A nanobody against a CesT family chaperone

The target is a Tir chaperone (CesT) family protein from Succinivibrio dextrinosolvens: MNEQELVEAFGKRIGLPGLSLGDEQCCAVTFDQDEVIIDHENNHLFLFSELGSASGHEKLYTTMLEANHLGQSSGFGSIGLDPERGCFTLTRVLVGPYDLKLFTEQVSLFVKNVRYWKRYLTEN

The starting binder is a nanobody of 114 residues: QVQLVETGGGLVQPGGSLRLSCTASGFTLNAYFMTWYRQAPGKQRELVAVIRDYTGRINYTDSVRGRFTISRDNTKNMVYLQMNSLKPEDTAVYYCNVNGNTSWGQGTQVTVSS

Computed backbone of the complex, before any changes:
């Protein structure tokens, strides 16, 4: 199953039968209030989401580095700092071969971590 | 309720230039990627250019590479298409899109004719 077929099959599974990477090689999916980008680049898929503003959160940089350690509190993704947007981000790179069931579980885990860190930033 | 407004189209001679603008509004979420499409009479809508805000990467369809430039403003709610060295085959209605939204604006007509 290639990346295009995987994303289309995923869309059907979650009730979005029109979901596709398309000519853009990316798409956006909204899970309630959380937007996730699925991007195909250099023979990889990656998941991306913005977590929140980093302004005034410089004391949390060590916390974010600790969360990234072994992927233990990032859902095996990477918490990053986007310097141009001034925000924390979550990114996870996925490589083939792809399995729809596994991909669905990976997206679910990704969304759970997006929600956790958004809440964490709000509470700080 | 995403709202897309394309402007800047017109009639130009071959070799001329136009700058298209798109204002995207009505978002509850961020505009992560913005695209220009075009549709010539009797043809399917085709991708022209895409800019991915979260990576900064830009892609163009081969027929416009080197002639067209997509860009965005600092507020990320406007996208532009600078069209240089226009050819008759660039004649089409041009549409912008945000995040792959299924709603479309009215588009802006570009006509390249001698």
């Amino acid at each position: 199953m290639n990346e295009q077929e995987l994303v289309e099959a995923f869309g059907k599974r979650i009730g979005l039968p029109g979901l596709s990477l398309g000519d853009e090689q990316c798409c956006a999916v909204t899970f309630d209030q959380d937007e996730v980008i699925i991007d195909h680049e250099n023979n990889h898929l990656f998941l991306f989401s913005e977590l929140g503003s980093a302004s005034g959160h410089e004391k949390l940089y060590t916390t974010m580095l600790e969360a990234n350690h072994l992927g233990q509190s990032s859902g095996f993704g990477s918490i990053g700092l986007d310097p141009e947007r001034g925000c924390f981000t979550l990114t996870r790179v996925l490589v083939g071969p792809y399995d729809l069931k596994l991909f669905t579980e990976q997206v679910s885990l990704f969304v759970k971590n997006v929600r956790y860190w958004k809440r964490y930033l709000t509470e700080n | 309720q995403v709202q897309l407004v394309e402007t800047g189209g017109g009639l130009v001679q071959p070799g001329g230039s136009l700058r298209l603008s798109c204002t995207a509004s009505g978002f509850t979420l961020n505009a992560y990627f913005m695209t220009w499409y075009r549709q010539a009479p009797g043809k399917q809508r085709e991708l022209v250019a895409v800019i991915r805000d979260y990576t900064g990467r830009i892609n163009y369809t081969d027929s416009v590479r080197g002639r067209f430039t997509i860009s965005r403003d600092n507020t990320k709610n406007m996208v532009y298409l600078q069209m240089n060295s226009l050819k008759p085959e660039d004649t089409a209605v041009y549409y912008c899109n945000v995040n792959g939204n299924t709603s479309w604006g009215q588009g802006t007509q570009v006509t390249v004719s001698s």

The site combines strands with neighbouring loops and is rich in acids, including target D23, E24, E35, D39, E41, E50 and E84. Among them lie the target's nonpolar C26, C27, I37, F46 and F48, and its basic R85. The starting nanobody rests Y32, F33 and Y54 on the nonpolar part, while R52, D53 and R57 form salt bridges with target D39, R85 and E41, respectively.

All structures and binding outcomes here are computed predictions, with no measurement behind them. Numbering is sequential along each chain rather than by an antibody scheme, and residues belong to the binder unless marked as the target's. Each variant is built on the best design so far, which is replaced only when improved upon.

1. When L29->V and F33->H are introduced in CDR1, the predicted complex is weaker. H33 hydrogen-bonds to target D39 and the E24 backbone but loses the phenylalanine's contact with target C27. V29 touches target E50 as well as E35. The binder shifts, and Y32 leaves target E35 and I37. The new polar bonds may not repay the lost packing, and the starting design stays.

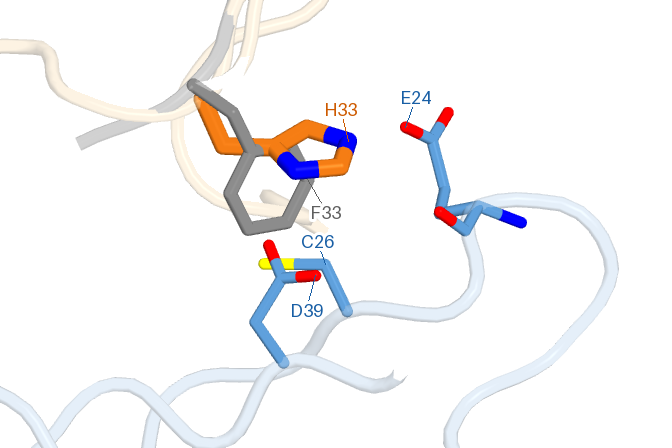
F33->H near target E24, C26 and D39, with the old binder laid onto the new pose, the old side chain gray, the new one orange and target residues blue. In every panel, a dashed line is a polar contact in that particular model; some don't hold up in repeat predictions, and the text doesn't count them.

2. G100->R in CDR3 is predicted to enhance affinity. The glycine has no steady contact, whereas arginine forms a salt bridge with target E24 and hydrogen-bonds to the backbone of target S20, L21 and C26. Its long, positive side chain carries several hydrogen-bond donors, which plausibly suits an acidic loop with accessible backbone carbonyls. R100 is carried forward.

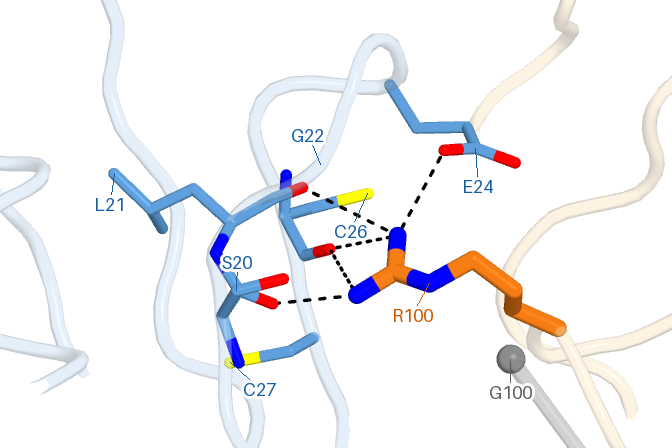
G100->R beside target S20, L21, E24 and C26.

3. The variant with N30->S in CDR1 and R57->K in CDR2 shows superior predicted binding. S30 touches target E50 without the asparagine's hydrogen bond. K57 keeps the salt bridge to target E41 but lacks the one arginine also makes to target D39. Elsewhere, Y37 and N99 gain packing while T35, V50 and T55 lose some. These contacts do not readily explain the gain. Both swaps are kept.

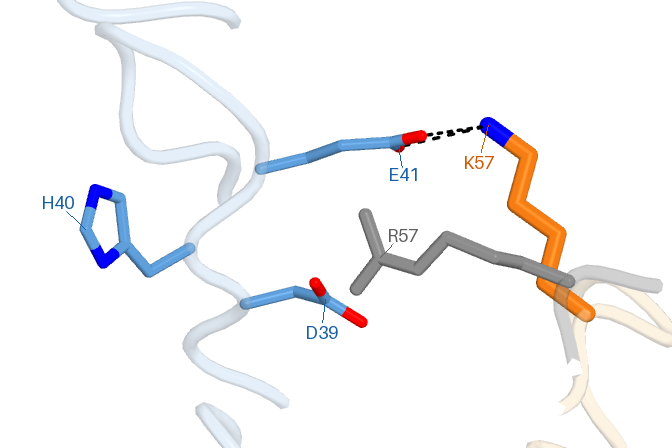
R57->K beside target D39, H40 and E41.

4. The modelled effect of L29->F with F33->I is improved target engagement. F29 extends beyond target E35 to target T30, Q33 and D34. I33 retains target C26 and C27, exchanging contact with the acidic target E24 for the nonpolar target I37. S30 and Y32 gain hydrogen bonds to target E50, and the A31 backbone gains one to target R85. CDR1 seems to seat better, though neither swap can be credited alone. Both are carried forward.

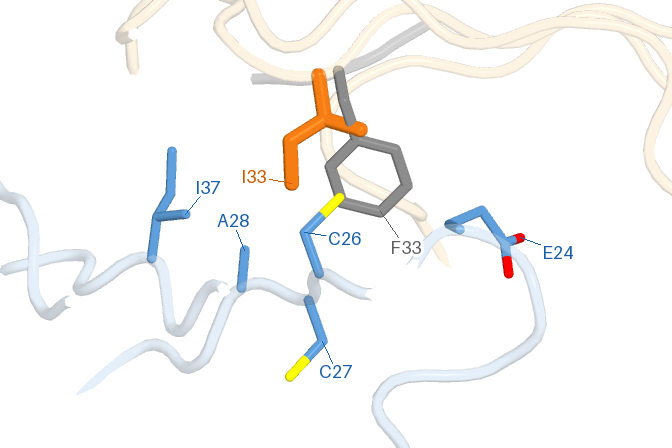
F33->I among target E24, C26, C27 and I37.

5. Following D53->R and K57->H in CDR2, the nanobody is expected to bind far more weakly. No reliable bound arrangement emerges, so the new contacts are unknown. Beforehand, D53 pairs with target R85 and K57 with target E41. Reversing the first charge and largely removing the second probably undoes both salt bridges. The pair is dropped.

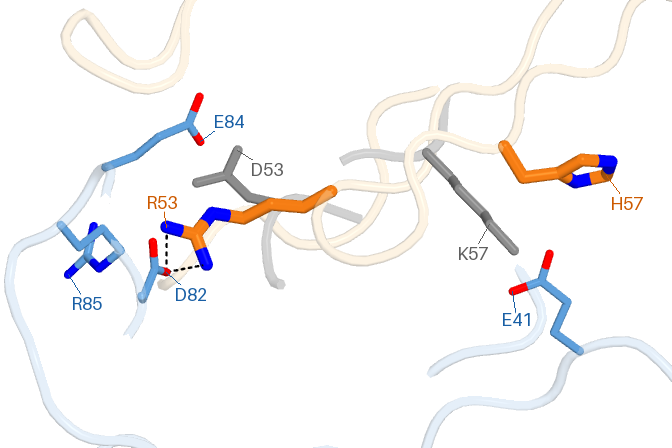
D53->R and K57->H, with target E41, D82, E84 and R85.

6. With I33->T and D53->S, the computed complex is much weaker, and the binder cannot be placed with any certainty. Threonine brings a hydroxyl to a position that lies against target C26, C27 and I37, while serine has no charge to offer target R85. Either change could be responsible, and neither is kept.

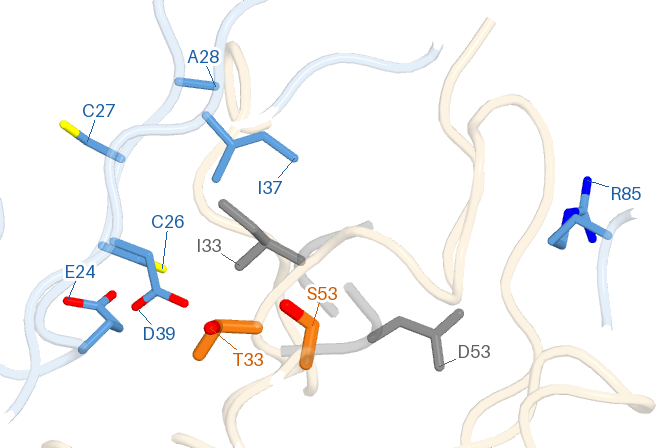
I33->T and D53->S, with target C26, C27, I37 and R85.

7. D53->E together with N99->L in CDR3 is predicted to reduce affinity sharply. E53 still bridges to target R85, but the longer acid lies near target D82 as well as E84, which may add repulsion. L99 gives up the asparagine's hydrogen bond to target E35 and rests against target C26 and C27. The binder shifts, moving F29 off target T30, Q33 and D34. Both swaps are discarded.

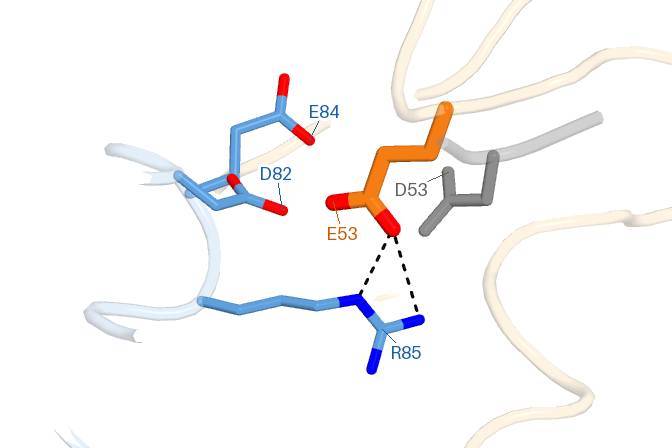
D53->E near target D82, E84 and R85.

8. The T55->N variant, altered in CDR2, is about equal to the best design so far in predicted binding. T55 has no persistent contact, and N55 only grazes target D39, while R52 loses its packing against that residue. Position 55 appears peripheral enough to tolerate this small polar exchange. Threonine stays.

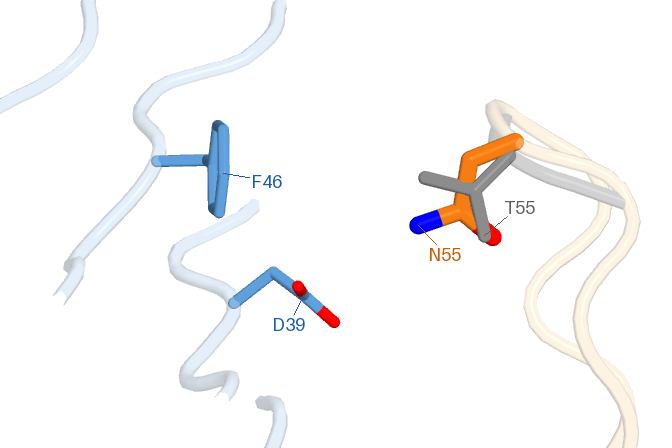
T55->N near target D39 and F46.

9. The expected effect of Y54->F with N99->P is a large drop in engagement, and no trustworthy model of the complex results. Phenylalanine lacks the hydroxyl with which Y54 bonds to target D39. Proline cannot replace the hydrogen bond from N99 to target E35, and its ring may also distort CDR3. Neither swap is retained.

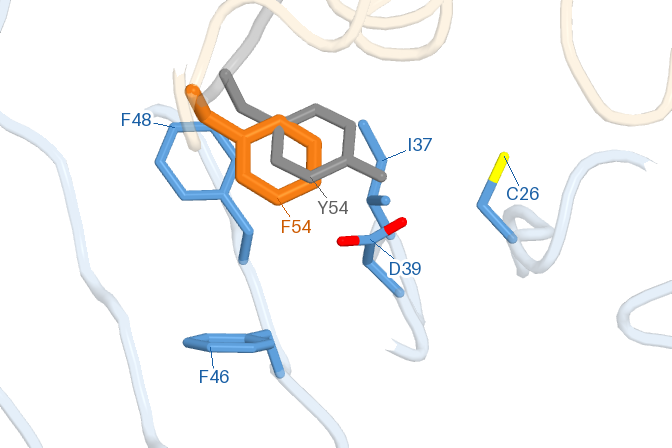
Y54->F, with target I37, D39, F46 and F48.

10. After F29->E and R100->Y, the nanobody is modelled as binding far more weakly. E29 makes no lasting contact, perhaps because it brings an acid to a spot bordered by target D34 and E35. Y100 lies against target E24, C26 and C27 and keeps the hydrogen bond to the target's C26 backbone. It loses the salt bridge to target E24 and the bonds to target S20 and L21. The pair is set aside.

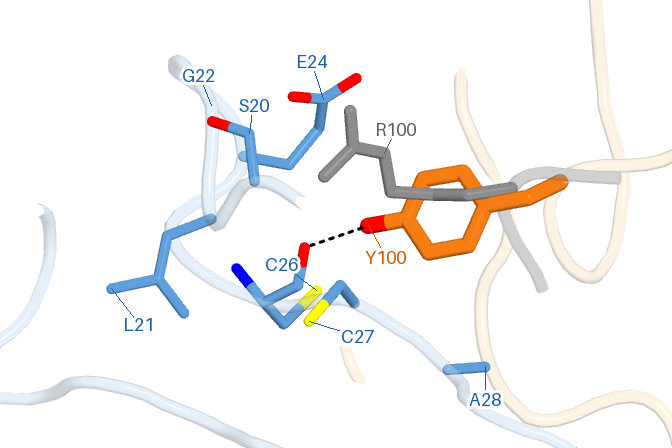
R100->Y beside target S20, L21, E24, C26 and C27.

11. When A31->P in CDR1 and R100->G are introduced, the predicted complex is much weaker. P31 preserves the backbone hydrogen bond to target R85, but G100 loses all of arginine's contacts, and S30 no longer bonds to target E50. Since variant 2 isolates the benefit of arginine over glycine, that reversal probably explains much of the decline. Neither swap stays.

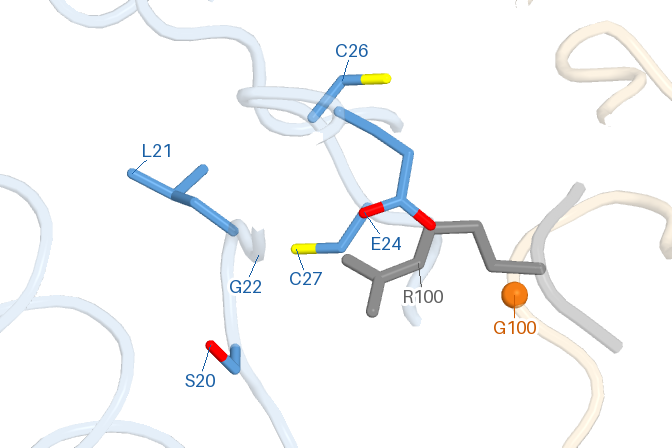
R100->G beside target S20, L21, E24 and C26.

12. A31->W with Y54->M is computed to reduce affinity. W31 makes the same backbone bond to target R85 as alanine, and its large ring adds no contact. M54 still covers target I37, D39 and F48 but lacks the hydrogen bond to target D39. T55 picks up a bond to that acid and touches target F46, apparently without making up the difference. Both swaps are dropped.

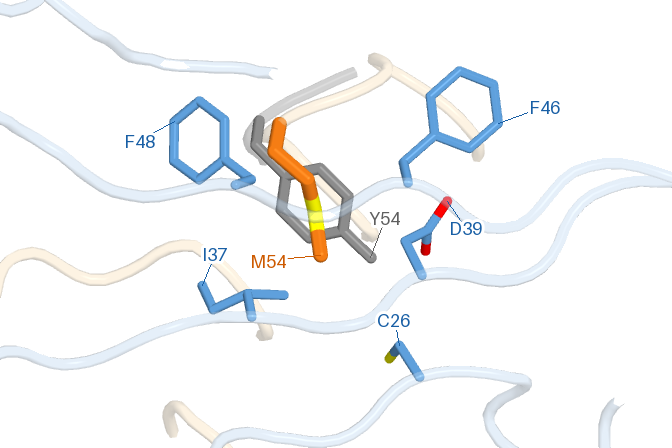
Y54->M among target I37, D39, F46 and F48.

13. The variant carrying Y54->Q and R100->S is far inferior in predicted binding. Q54 keeps the hydrogen bond to target D39 and the contact with target F48, but loses target I37. The short S100 touches only target C27, forfeiting arginine's salt bridge and backbone bonds. F29 also leaves target T30, Q33 and D34. The damage cannot be apportioned, and neither swap is kept.

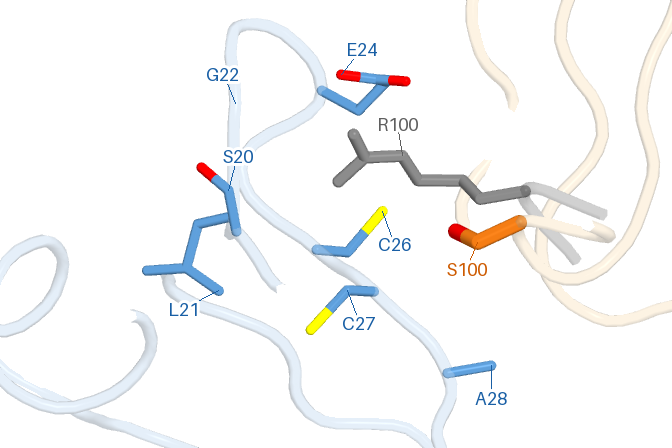
R100->S beside target S20, L21, E24, C26 and C27.

14. The modelled effect of K57->H alone is greatly reduced engagement. Histidine still touches target E41 and hydrogen-bonds to it, but the salt bridge is gone. R52 also moves its backbone hydrogen bond from target H40 to target E24. A mostly neutral ring seems a poor substitute for a full positive charge here, which may also contribute to the result of variant 5. K57 stays.

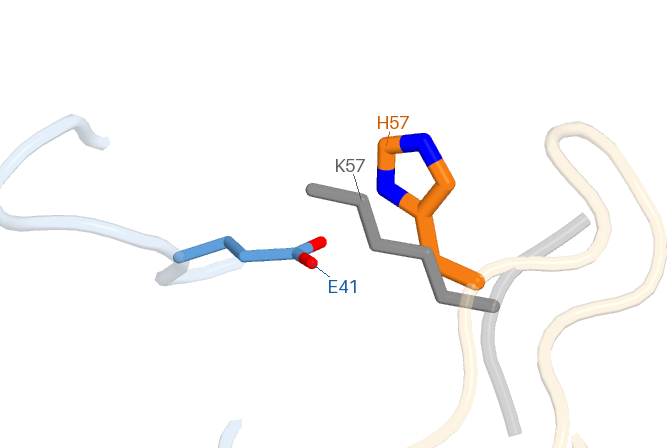
K57->H beside target E41.

15. Following I33->V and K57->R, the nanobody is expected to bind much more weakly. Valine, shorter by a carbon, keeps target C26 but loses target C27 and I37. R57 preserves the salt bridge to target E41 and adds a bond to the target's H40 backbone. Lost nonpolar contact is a plausible cause, but arginine may share the blame, since variant 3 improves when it is replaced. Both swaps are discarded.

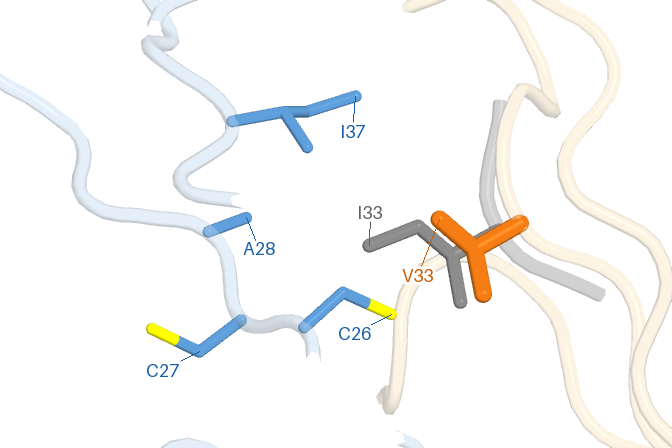
I33->V among target C26, C27, A28 and I37.

16. With F29->Y in CDR1 and R52->K in CDR2, the predicted complex is tighter. Y29 touches only target E35, giving up target T30, Q33 and D34. K52 keeps the salt bridge to target D39 and the contact with target C26, while its backbone partner changes from target H40 to Q25. D53 no longer sits close to target E84, which may relieve repulsion. The contacts explain the gain only in part, and both swaps are carried forward.

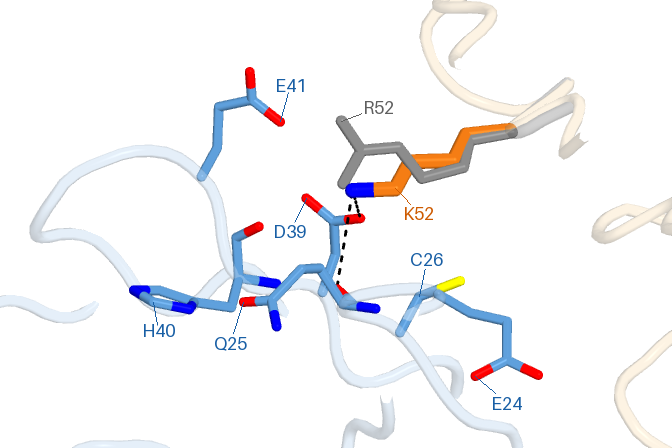
R52->K among target Q25, C26, D39 and H40.

17. I33->M with K57->P is predicted to lower affinity steeply. M33 touches target E24 and C26, losing target C27 and I37. P57 still meets target E41 but has no charge to pair with it, and Y32 loses its hold on target E50 and R85. The missing salt bridge echoes variant 14, though disturbed CDR1 packing may add to the cost. Neither swap is retained.

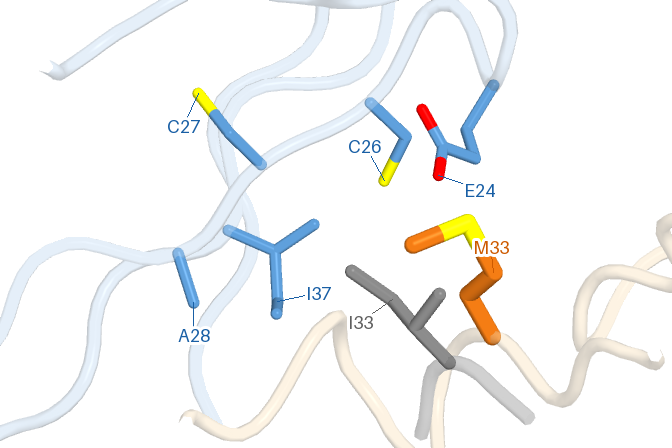
I33->M among target E24, C26, C27 and I37.

18. The variant with A31->G and N99->T proves far inferior in computed binding. G31 keeps the backbone bond to target R85, but T99 merely brushes target A28 and E35, losing the hydrogen bond to the latter. The bond from S30 to target E50 and a salt bridge from framework R72 to target E84 also vanish. Threonine may be too short, and glycine may loosen CDR1. The pair is dropped.

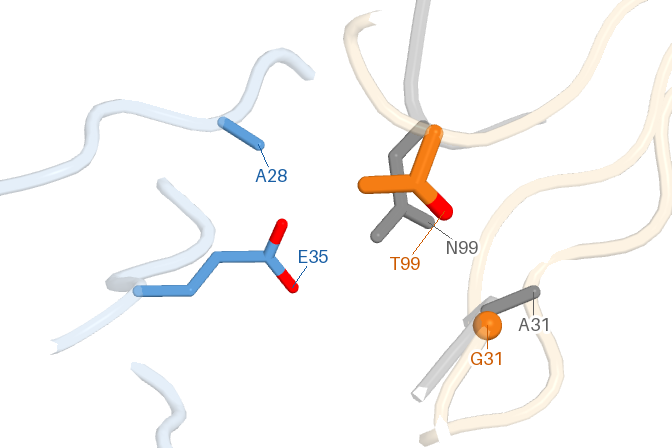
N99->T and A31->G, with target A28 and E35.

19. The predicted effect of Y54->F with R100->Q is reduced engagement. F54 keeps target I37, D39 and F48 but loses target F46 and the hydrogen bond to target D39. Q100 bonds to the backbone of target C26 and A28, without arginine's links to target S20, L21 and E24. Each replacement seems to do only part of the original's job, and neither is kept.

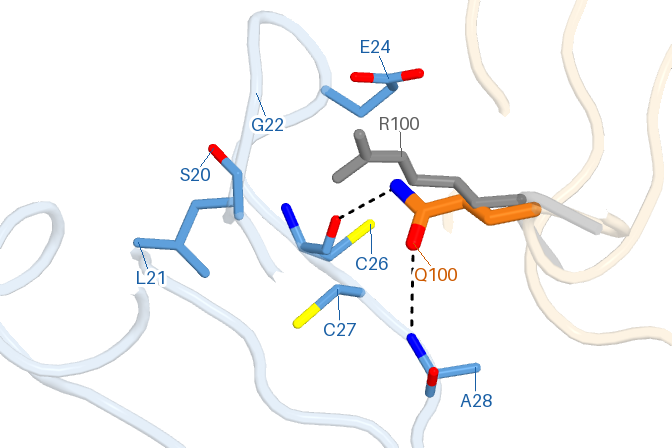
R100->Q beside target S20, L21, E24, C26 and A28.

The best design overall is variant 16, which differs from the start by L29->Y, N30->S, F33->I, R52->K, R57->K and G100->R. It is predicted to bind far better than the starting nanobody, with a confidently modelled interface.

Its sequence is: QVQLVETGGGLVQPGGSLRLSCTASGFTYSAYIMTWYRQAPGKQRELVAVIKDYTGKINYTDSVRGRFTISRDNTKNMVYLQMNSLKPEDTAVYYCNVNRNTSWGQGTQVTVSS

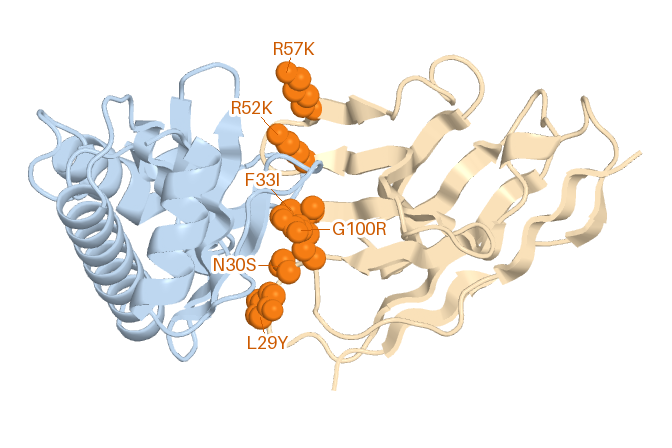
The whole final complex, with the target pale blue, the binder pale orange and the side chains that differ from the start as orange spheres.

For this target, the predictions favor positive side chains on the acids around a closely fitted nonpolar patch. The clearest evidence, from single swaps, supports R100, which engages target E24 and the nearby backbone, and K57, which pairs with target E41. K52 supplies another positive charge at target D39, while the short acid D53 meets target R85.

The remaining preferences rest on paired swaps and are less certain. The models favor isoleucine at 33 against target C26, C27 and I37, and tyrosine at 54, which both covers target I37, F46 and F48 and bonds to target D39. N99 suits target E35 as a hydrogen-bond donor, and the best design has an aromatic ring at 29 against the same acid. S30 and Y32 bond to target E50, and A31 meets target R85 through its backbone.

The predictions disfavor removing the charge at 57 or 100, and disfavor designs that alter D53, Y54 or N99, put an acid at 29, or make position 33 smaller, more polar or more flexible. A new hydrogen bond is no assurance of better predicted binding when it comes at the cost of a salt bridge or close packing.